The binder covers a mixed surface on a YtkA-like domain-containing protein from Bdellovibrionales: a tyrosine-bearing loop, charged and polar side chains on the neighbouring strands, and a largely hydrophobic stretch near the N-terminus. It is a minibinder of 87 residues, folded into three helices.

Target sequence: MFKKIICATILFATLNAFAHEGHDQTPGSLKANHGGTVKAGKEFNLEYVVSGNELKLYPASHEGSDLLATEVKISGTGKLPKGKAESLKIELKNGIYTAPIDFKSGYRIEVIATTEYKGKKDSFKFQVEK

Starting binder: SEERTRRAFESFEDQFVDLDNFLYRLYDRAEEQGEQAVAAALEQAAEQVAQLIEQLPQQEQQGVSPEEVEADFYAVRNELSRFLAAL

Here is the predicted structure of the unmutated complex.
Amino acid sequence: MFKKIICATILFATLNAFAHEGHDQTPGSLKANHGGTVKAGKEFNLEYVVSGNELKLYPASHEGSDLLATEVKISGTGKLPKGKAESLKIELKNGIYTAPIDFKSGYRIEVIATTEYKGKKDSFKFQVEK
Amino acid sequence: SEERTRRAFESFEDQFVDLDNFLYRLYDRAEEQGEQAVAAALEQAAEQVAQLIEQLPQQEQQGVSPEEVEADFYAVRNELSRFLAAL
């Protein structure tokens, strides 16, 4: 049962991947100012840095310059592979959005950061690996 | 022994985790490049590997051998390799 489920599912995924769509120019990550990973957003980019049990979030302009953290409201959730999405305690500390993260028995956390910048809402989805 | 069996399961769990994280990294790149169909397939594959990882404790409890889990891991990895080669 276990083997049949895995093989059938992955085979279906590979068959569907052959259906390519046309490509448009996409926003990409430019540079990381803090040694993290940059996700492009609609009005700004978000850099995230993982160090130990902390997640740090650094908003940046599309040109790559840090924005003042107080210009961007950030909240978010973290979801373990086996769990429900739970609110992250994202607090502004010394000008840096910081949240504790707890992997528990998991190996990654899916983060959805919900933002508001100049009255416009956005969200950023990314994976934090243990 | 039971200890040897447990350590073998832990080793393959780690390997499945590495594979799953790799698939999510590929998903991120495909999404960034606007390859939406590819990104969707990669996310689906990553979620299936995550389900496999969740089932490993049950398989150990049910007496599935470490050799069988090893064979499953390489079958999954080989299928993924064919998928990636076809892109």

In the starting complex, the binder's Val17 and Asp20 on helix 1 and Ile53 on helix 2 gather around target Tyr107. Binder Asp20 also forms a salt bridge with target Arg108, as binder Arg25 does with target Glu129, while parts of helices 2 and 3 lie against the N-terminal stretch.

All structures and changes in binding described here are computed predictions, untested by experiment. Each variant is made from, and compared with, the best design so far, called the reference.

## Variant 1: Arg29→Gln

With Arg29→Gln on helix 1 of the binder, predicted affinity falls. The arginine has no lasting contact with the target, and the glutamine variant cannot be placed on it reliably. The substitution removes a positive charge, but no lost contact accounts for the result. The starting design remains the reference.

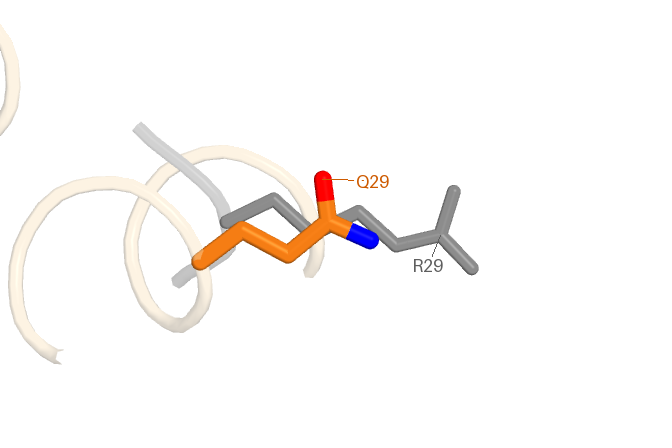
Arg29→Gln is shown with the old side chain gray and the new one orange; target residues, blue in the close-ups, are too distant to appear here. In every panel, a dashed line is a polar contact in that particular model; only those that persist from model to model count as bonds in the text.

## Variant 2: Asp20→Tyr, Asn21→Leu and Arg29→Gln

Combining Asp20→Tyr, Asn21→Leu and Arg29→Gln on helix 1 makes predicted binding much stronger. Tyr20 still rests against target Tyr107, although it gives up the aspartate's hydrogen bond to that residue and its salt bridge to target Arg108. Where Asn21 met only target Glu129, Leu21 also reaches Tyr107 and Arg108. Gln29 makes no steady contact.

The binder shifts, and its Asp28 leaves target Lys39 to pair with Arg108 and lie against Gln127. Binder Tyr24 exchanges target Gln127 for Pro81, and binder Glu31 loses its bridge to Lys39. A more hydrophobic surface around Tyr107 plausibly helps, but no single substitution can be credited. All three pass into the new reference.

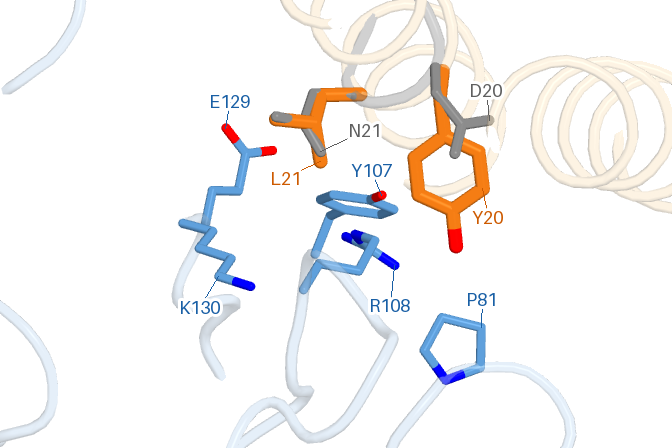
Asn21→Leu and Asp20→Tyr appear near target Pro81, Tyr107, Arg108 and Glu129, with the old binder laid onto the new pose.

## Variant 3: Gln48→Asn

Gln48→Asn, on helix 2, leaves predicted affinity about the same. The glutamine lies against target Phe2, whereas the asparagine, shorter by a methylene, meets target Ile6 in a shifted pose. Exchanging one hydrophobic neighbour for another seems to matter little to an amide here, and the reference is kept.

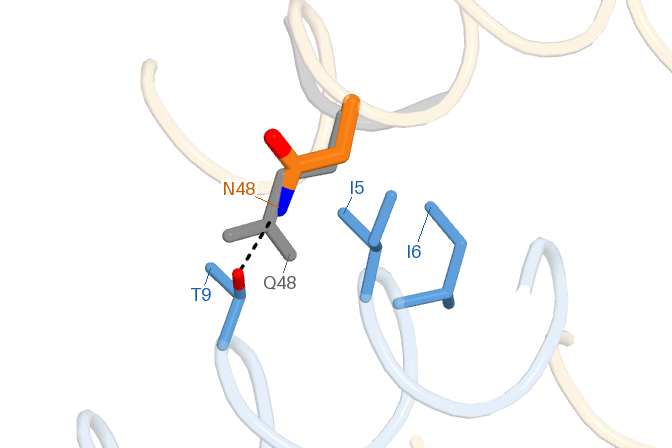
Gln48→Asn is drawn beside target Ile5, Ile6 and Thr9, with the old binder superposed on the new pose.

## Variant 4: Ser81→Ile

Predicted binding is essentially unchanged by Ser81→Ile on helix 3. The pose shifts, but neither side chain holds a contact with the target. Added hydrophobic bulk presumably earns nothing without a surface to bury it against, and Ser81 stays.

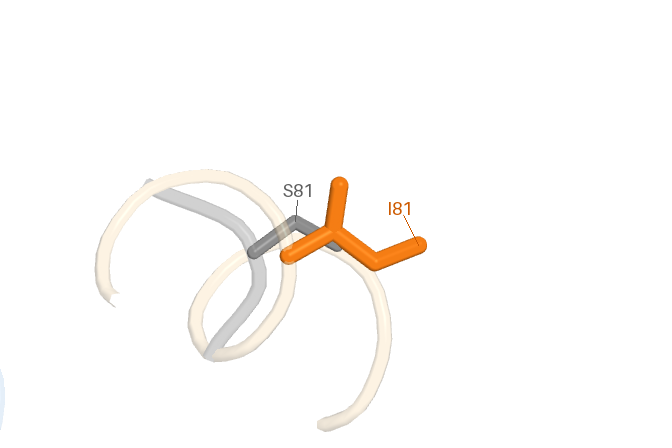
Ser81→Ile is shown with the old binder laid onto the new pose and no target residue near enough to draw.

## Variant 5: Ala75→Tyr, Arg77→Tyr and Glu79→Leu

When helix 3 takes Ala75→Tyr, Arg77→Tyr and Glu79→Leu together, predicted affinity falls sharply. In the reference, Ala75 grazes target Lys3, Glu79 brushes target Ile5 and Cys7, and Arg77 has no regular partner on the target. The variant yields no dependable pose. The large rings may crowd the edge of the interface, or the lost charges may matter, but these effects cannot be separated. None of the substitutions is kept.

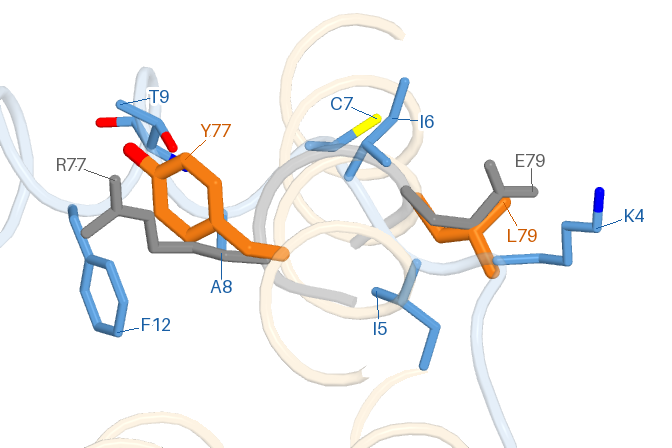
Arg77→Tyr and Glu79→Leu are laid onto the earlier pose, near target residues including Ile5, Ile6, Cys7 and Phe12.

## Variant 6: Tyr20→Val

The substitution Tyr20→Val on helix 1 gives much weaker predicted binding. The reference tyrosine lies against target Tyr107; with valine, the binder's placement becomes uncertain. Valine is hydrophobic but short, and its β-branching suits helices poorly, so lost reach or a less stable helix could be responsible. Tyr20 is retained.

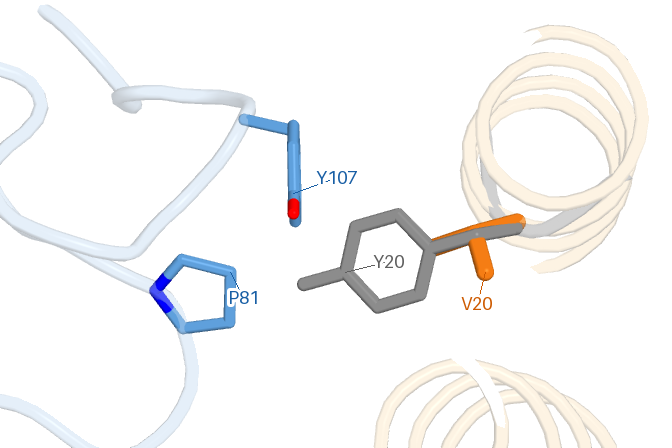
Tyr20→Val is superposed on the earlier pose beside target Pro81 and Tyr107.

## Variant 7: Glu43→Arg

Glu43→Arg reverses a charge on helix 2, and predicted affinity falls steeply. The glutamate lies along target Lys82 and forms a salt bridge with it, while the arginine variant has no well-defined bound position. The likely cause is that an attraction to the lysine becomes a repulsion. The reference keeps Glu43.

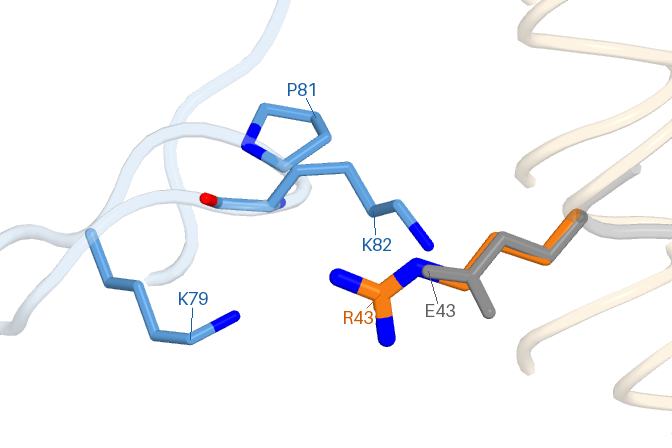
Glu43→Arg is laid onto the earlier pose near target Lys79, Pro81 and Lys82.

## Variant 8: Arg25→Gly

Predicted binding is far weaker with Arg25→Gly on helix 1. The arginine's salt bridge to target Glu129 disappears, the glycine finds no stable contact in its place, and the binder adopts a different pose. Glycine also tends to destabilize helices, so the cost may include both the ion pair and the rigidity of helix 1. Arg25 stays.

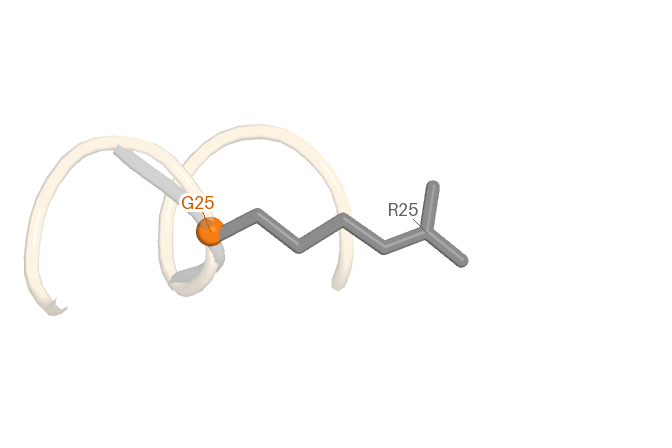
Arg25→Gly appears with the old binder laid onto the new pose, where no target residue is close enough to show.

## Variant 9: Glu13→Lys

Glu13→Lys reverses a charge on helix 1, and predicted affinity rises. Both side chains only skim target Tyr107, so direct contacts do not explain the gain. The accompanying shift in pose may contribute, as may a longer-range effect of making this acidic binder less negative. The variant becomes the reference, carrying Lys13 forward.

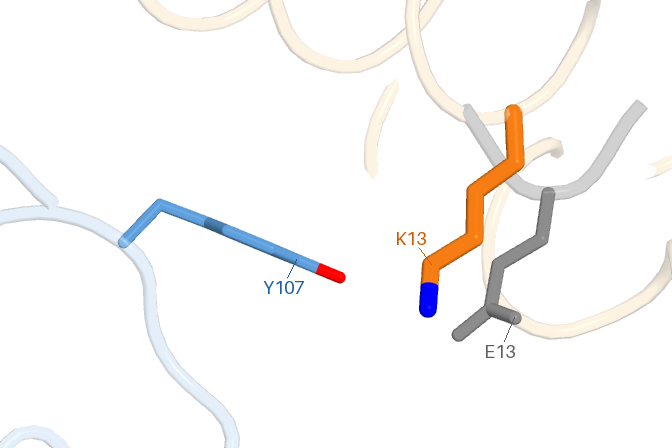
Glu13→Lys is shown with target Tyr107.

## Variant 10: Tyr24→Lys, Ser81→Tyr and Phe83→Lys

With Tyr24→Lys on helix 1 and both Ser81→Tyr and Phe83→Lys on helix 3, predicted binding is much weaker. Of the replaced residues, only Tyr24 consistently touches the target in the reference, at Pro81 and Arg108. No reliable pose emerges for the variant. Losing that ring and placing a positive charge near Arg108 is a reasonable explanation, although the helix 3 substitutions may share the blame. All three are set aside.

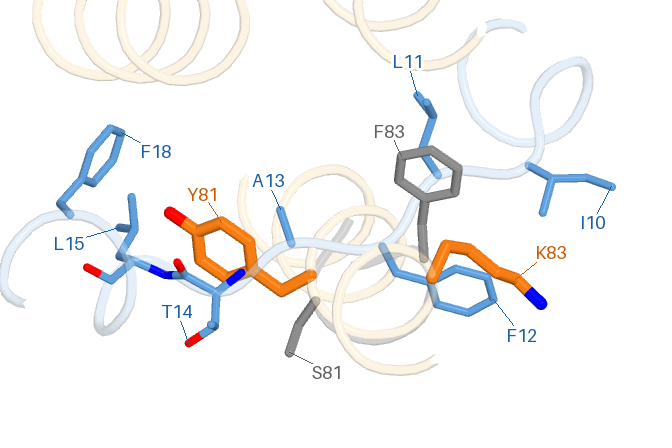
Phe83→Lys and Ser81→Tyr are superposed on the earlier pose, with target residues including Ile10, Thr14 and Phe18.

## Variant 11: Ala50→Phe

Ala50→Phe on helix 2 makes predicted binding stronger. The alanine has no persistent contact with the target, but in the shifted pose the phenylalanine reaches target Tyr107, joining binder Val17, Tyr20, Leu21 and Ile53. Its ring probably helps to shield more of the tyrosine from water. Phe50 is carried into the new reference.

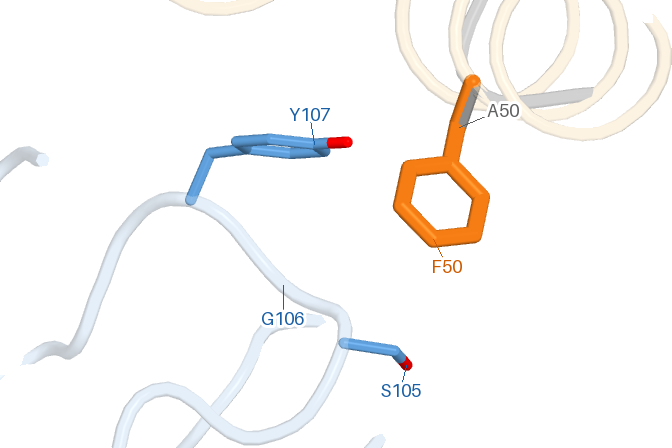
Ala50→Phe is drawn by target Ser105, Gly106 and Tyr107, with the old binder laid onto the new pose.

## Variant 12: Glu79→Asp

After Glu79→Asp on helix 3, predicted affinity holds roughly level. The glutamate makes glancing contact with target Cys7, which the shorter aspartate loses as the pose shifts. The charge is preserved, and so marginal a contact appears dispensable. The reference continues with Glu79.

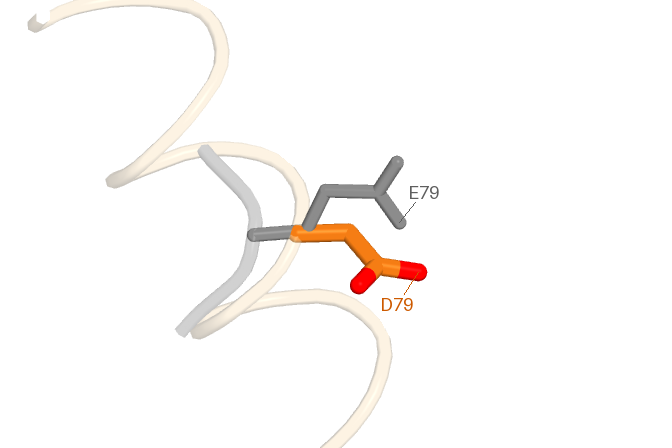
Glu79→Asp is shown with the old binder superposed on the new pose and no target residue within drawing range.

## Variant 13: Phe50→Asp

Predicted affinity falls with Phe50→Asp on helix 2. The ring's contact with target Tyr107 gives way to a faint touch on target Lys82. As the binder shifts, its Tyr20 and Tyr24 gain hydrogen bonds to target Arg108, but Leu21 loses its packing against that arginine, Asp28 loses its salt bridge to it, and Tyr24 leaves target Pro81. The new bonds apparently fail to compensate. Since both alanine and aspartate fare worse than phenylalanine, this position seems to reward nonpolar bulk, and Phe50 stays.

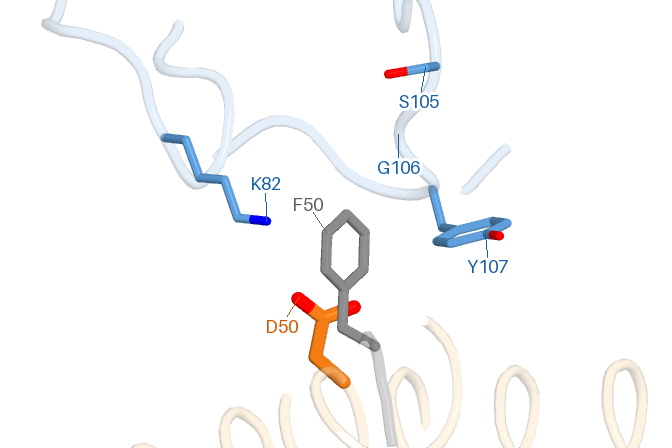
Phe50→Asp appears with target Lys82, Ser105, Gly106 and Tyr107.

## Variant 14: Tyr20→Phe

Tyr20→Phe removes a hydroxyl group from helix 1, and predicted binding is far weaker. Either ring sits against target Tyr107. The pose shifts, however: binder Glu43 loses its salt bridge to target Lys82, while binder Glu31 gains one to target Lys125. The reference shows no hydrogen bond from Tyr20 to the target, so the contacts do not fully explain a loss this large. The hydroxyl may help to set the binder's orientation, and the tyrosine is kept.

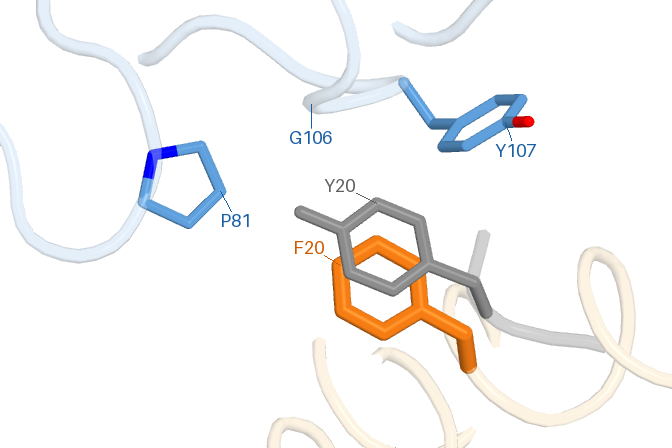
Tyr20→Phe is shown beside target Pro81, Gly106 and Tyr107.

## Variant 15: Tyr20→Gln, Leu52→Phe and Phe83→Ile

Tyr20→Gln, Leu52→Phe and Phe83→Ile alter helices 1, 2 and 3 respectively, and predicted affinity falls a long way. In the reference, Tyr20 meets target Tyr107, Leu52 meets target Phe2, and Phe83 now meets target Ile10. The variant cannot be positioned with confidence. Loss of Tyr20 is a plausible cause, given the results with valine and phenylalanine, but its share is not isolated here. The reference is unchanged.

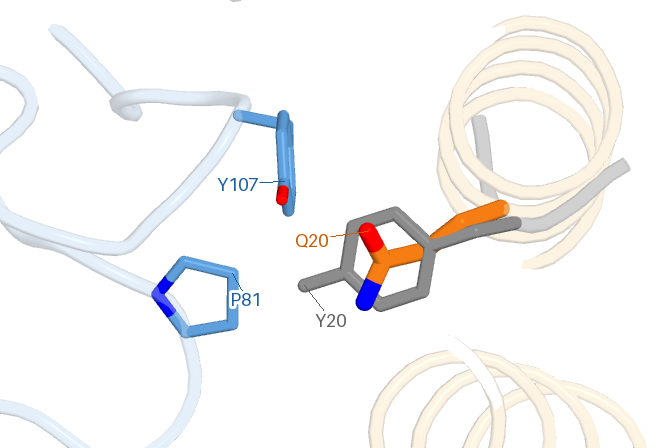
Tyr20→Gln is laid onto the earlier pose next to target Pro81 and Tyr107.

## Variant 16: Asp28→Gln

With Asp28→Gln on helix 1, predicted binding becomes much weaker. The aspartate forms a salt bridge with target Arg108 and rests against target Gln127, whereas the variant's bound position is uncertain. Glutamine can form hydrogen bonds but is longer and uncharged, which suggests that the site prefers a compact carboxylate opposite the arginine. Asp28 is retained.

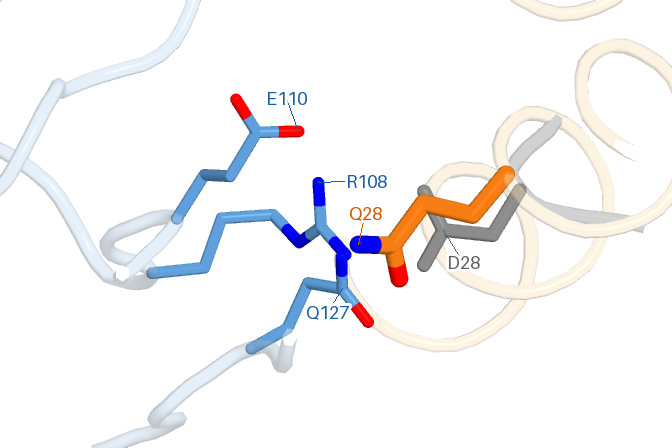
Asp28→Gln is superposed on the earlier pose near target Arg108, Glu110 and Gln127.

## The resulting design

The best design overall is variant 11, which carries Glu13→Lys, Asp20→Tyr, Asn21→Leu, Arg29→Gln and Ala50→Phe. Its predicted binding is much stronger than that of the starting design, and its interface is modelled with confidence.

Final binder: SEERTRRAFESFKDQFVDLYLFLYRLYDQAEEQGEQAVAAALEQAAEQVFQLIEQLPQQEQQGVSPEEVEADFYAVRNELSRFLAAL

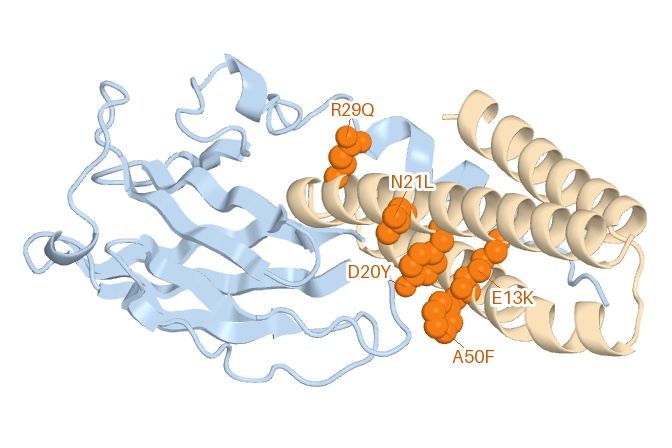
The whole final complex has the target in pale blue and the binder in pale orange, with side chains that differ from the start as orange spheres.

## What the target asks of a binder

The predictions favor a hydrophobic and aromatic cluster around target Tyr107, built from binder Val17, Tyr20, Leu21, Phe50 and Ile53. Position 20 does best with tyrosine, for which even phenylalanine is no substitute, and position 50 with a large nonpolar ring. Binder Tyr24 extends this surface over target Pro81 and Arg108.

Around the cluster, the predictions favor complementary charges: binder Arg25 opposite target Glu129, Asp28 opposite Arg108, and Glu43 opposite Lys82. Lysine is preferred to glutamate at binder position 13, for reasons the contacts leave open. Binder Leu52 and Val76 cover target Phe2, and Phe83 covers Ile10, although no variant tests these individually.

The changes to avoid are reversing or removing the paired charges and replacing the aromatic residues that face Tyr107. Conservative substitutions at the periphery, and bulk added where it meets no target surface, bring no predicted gain.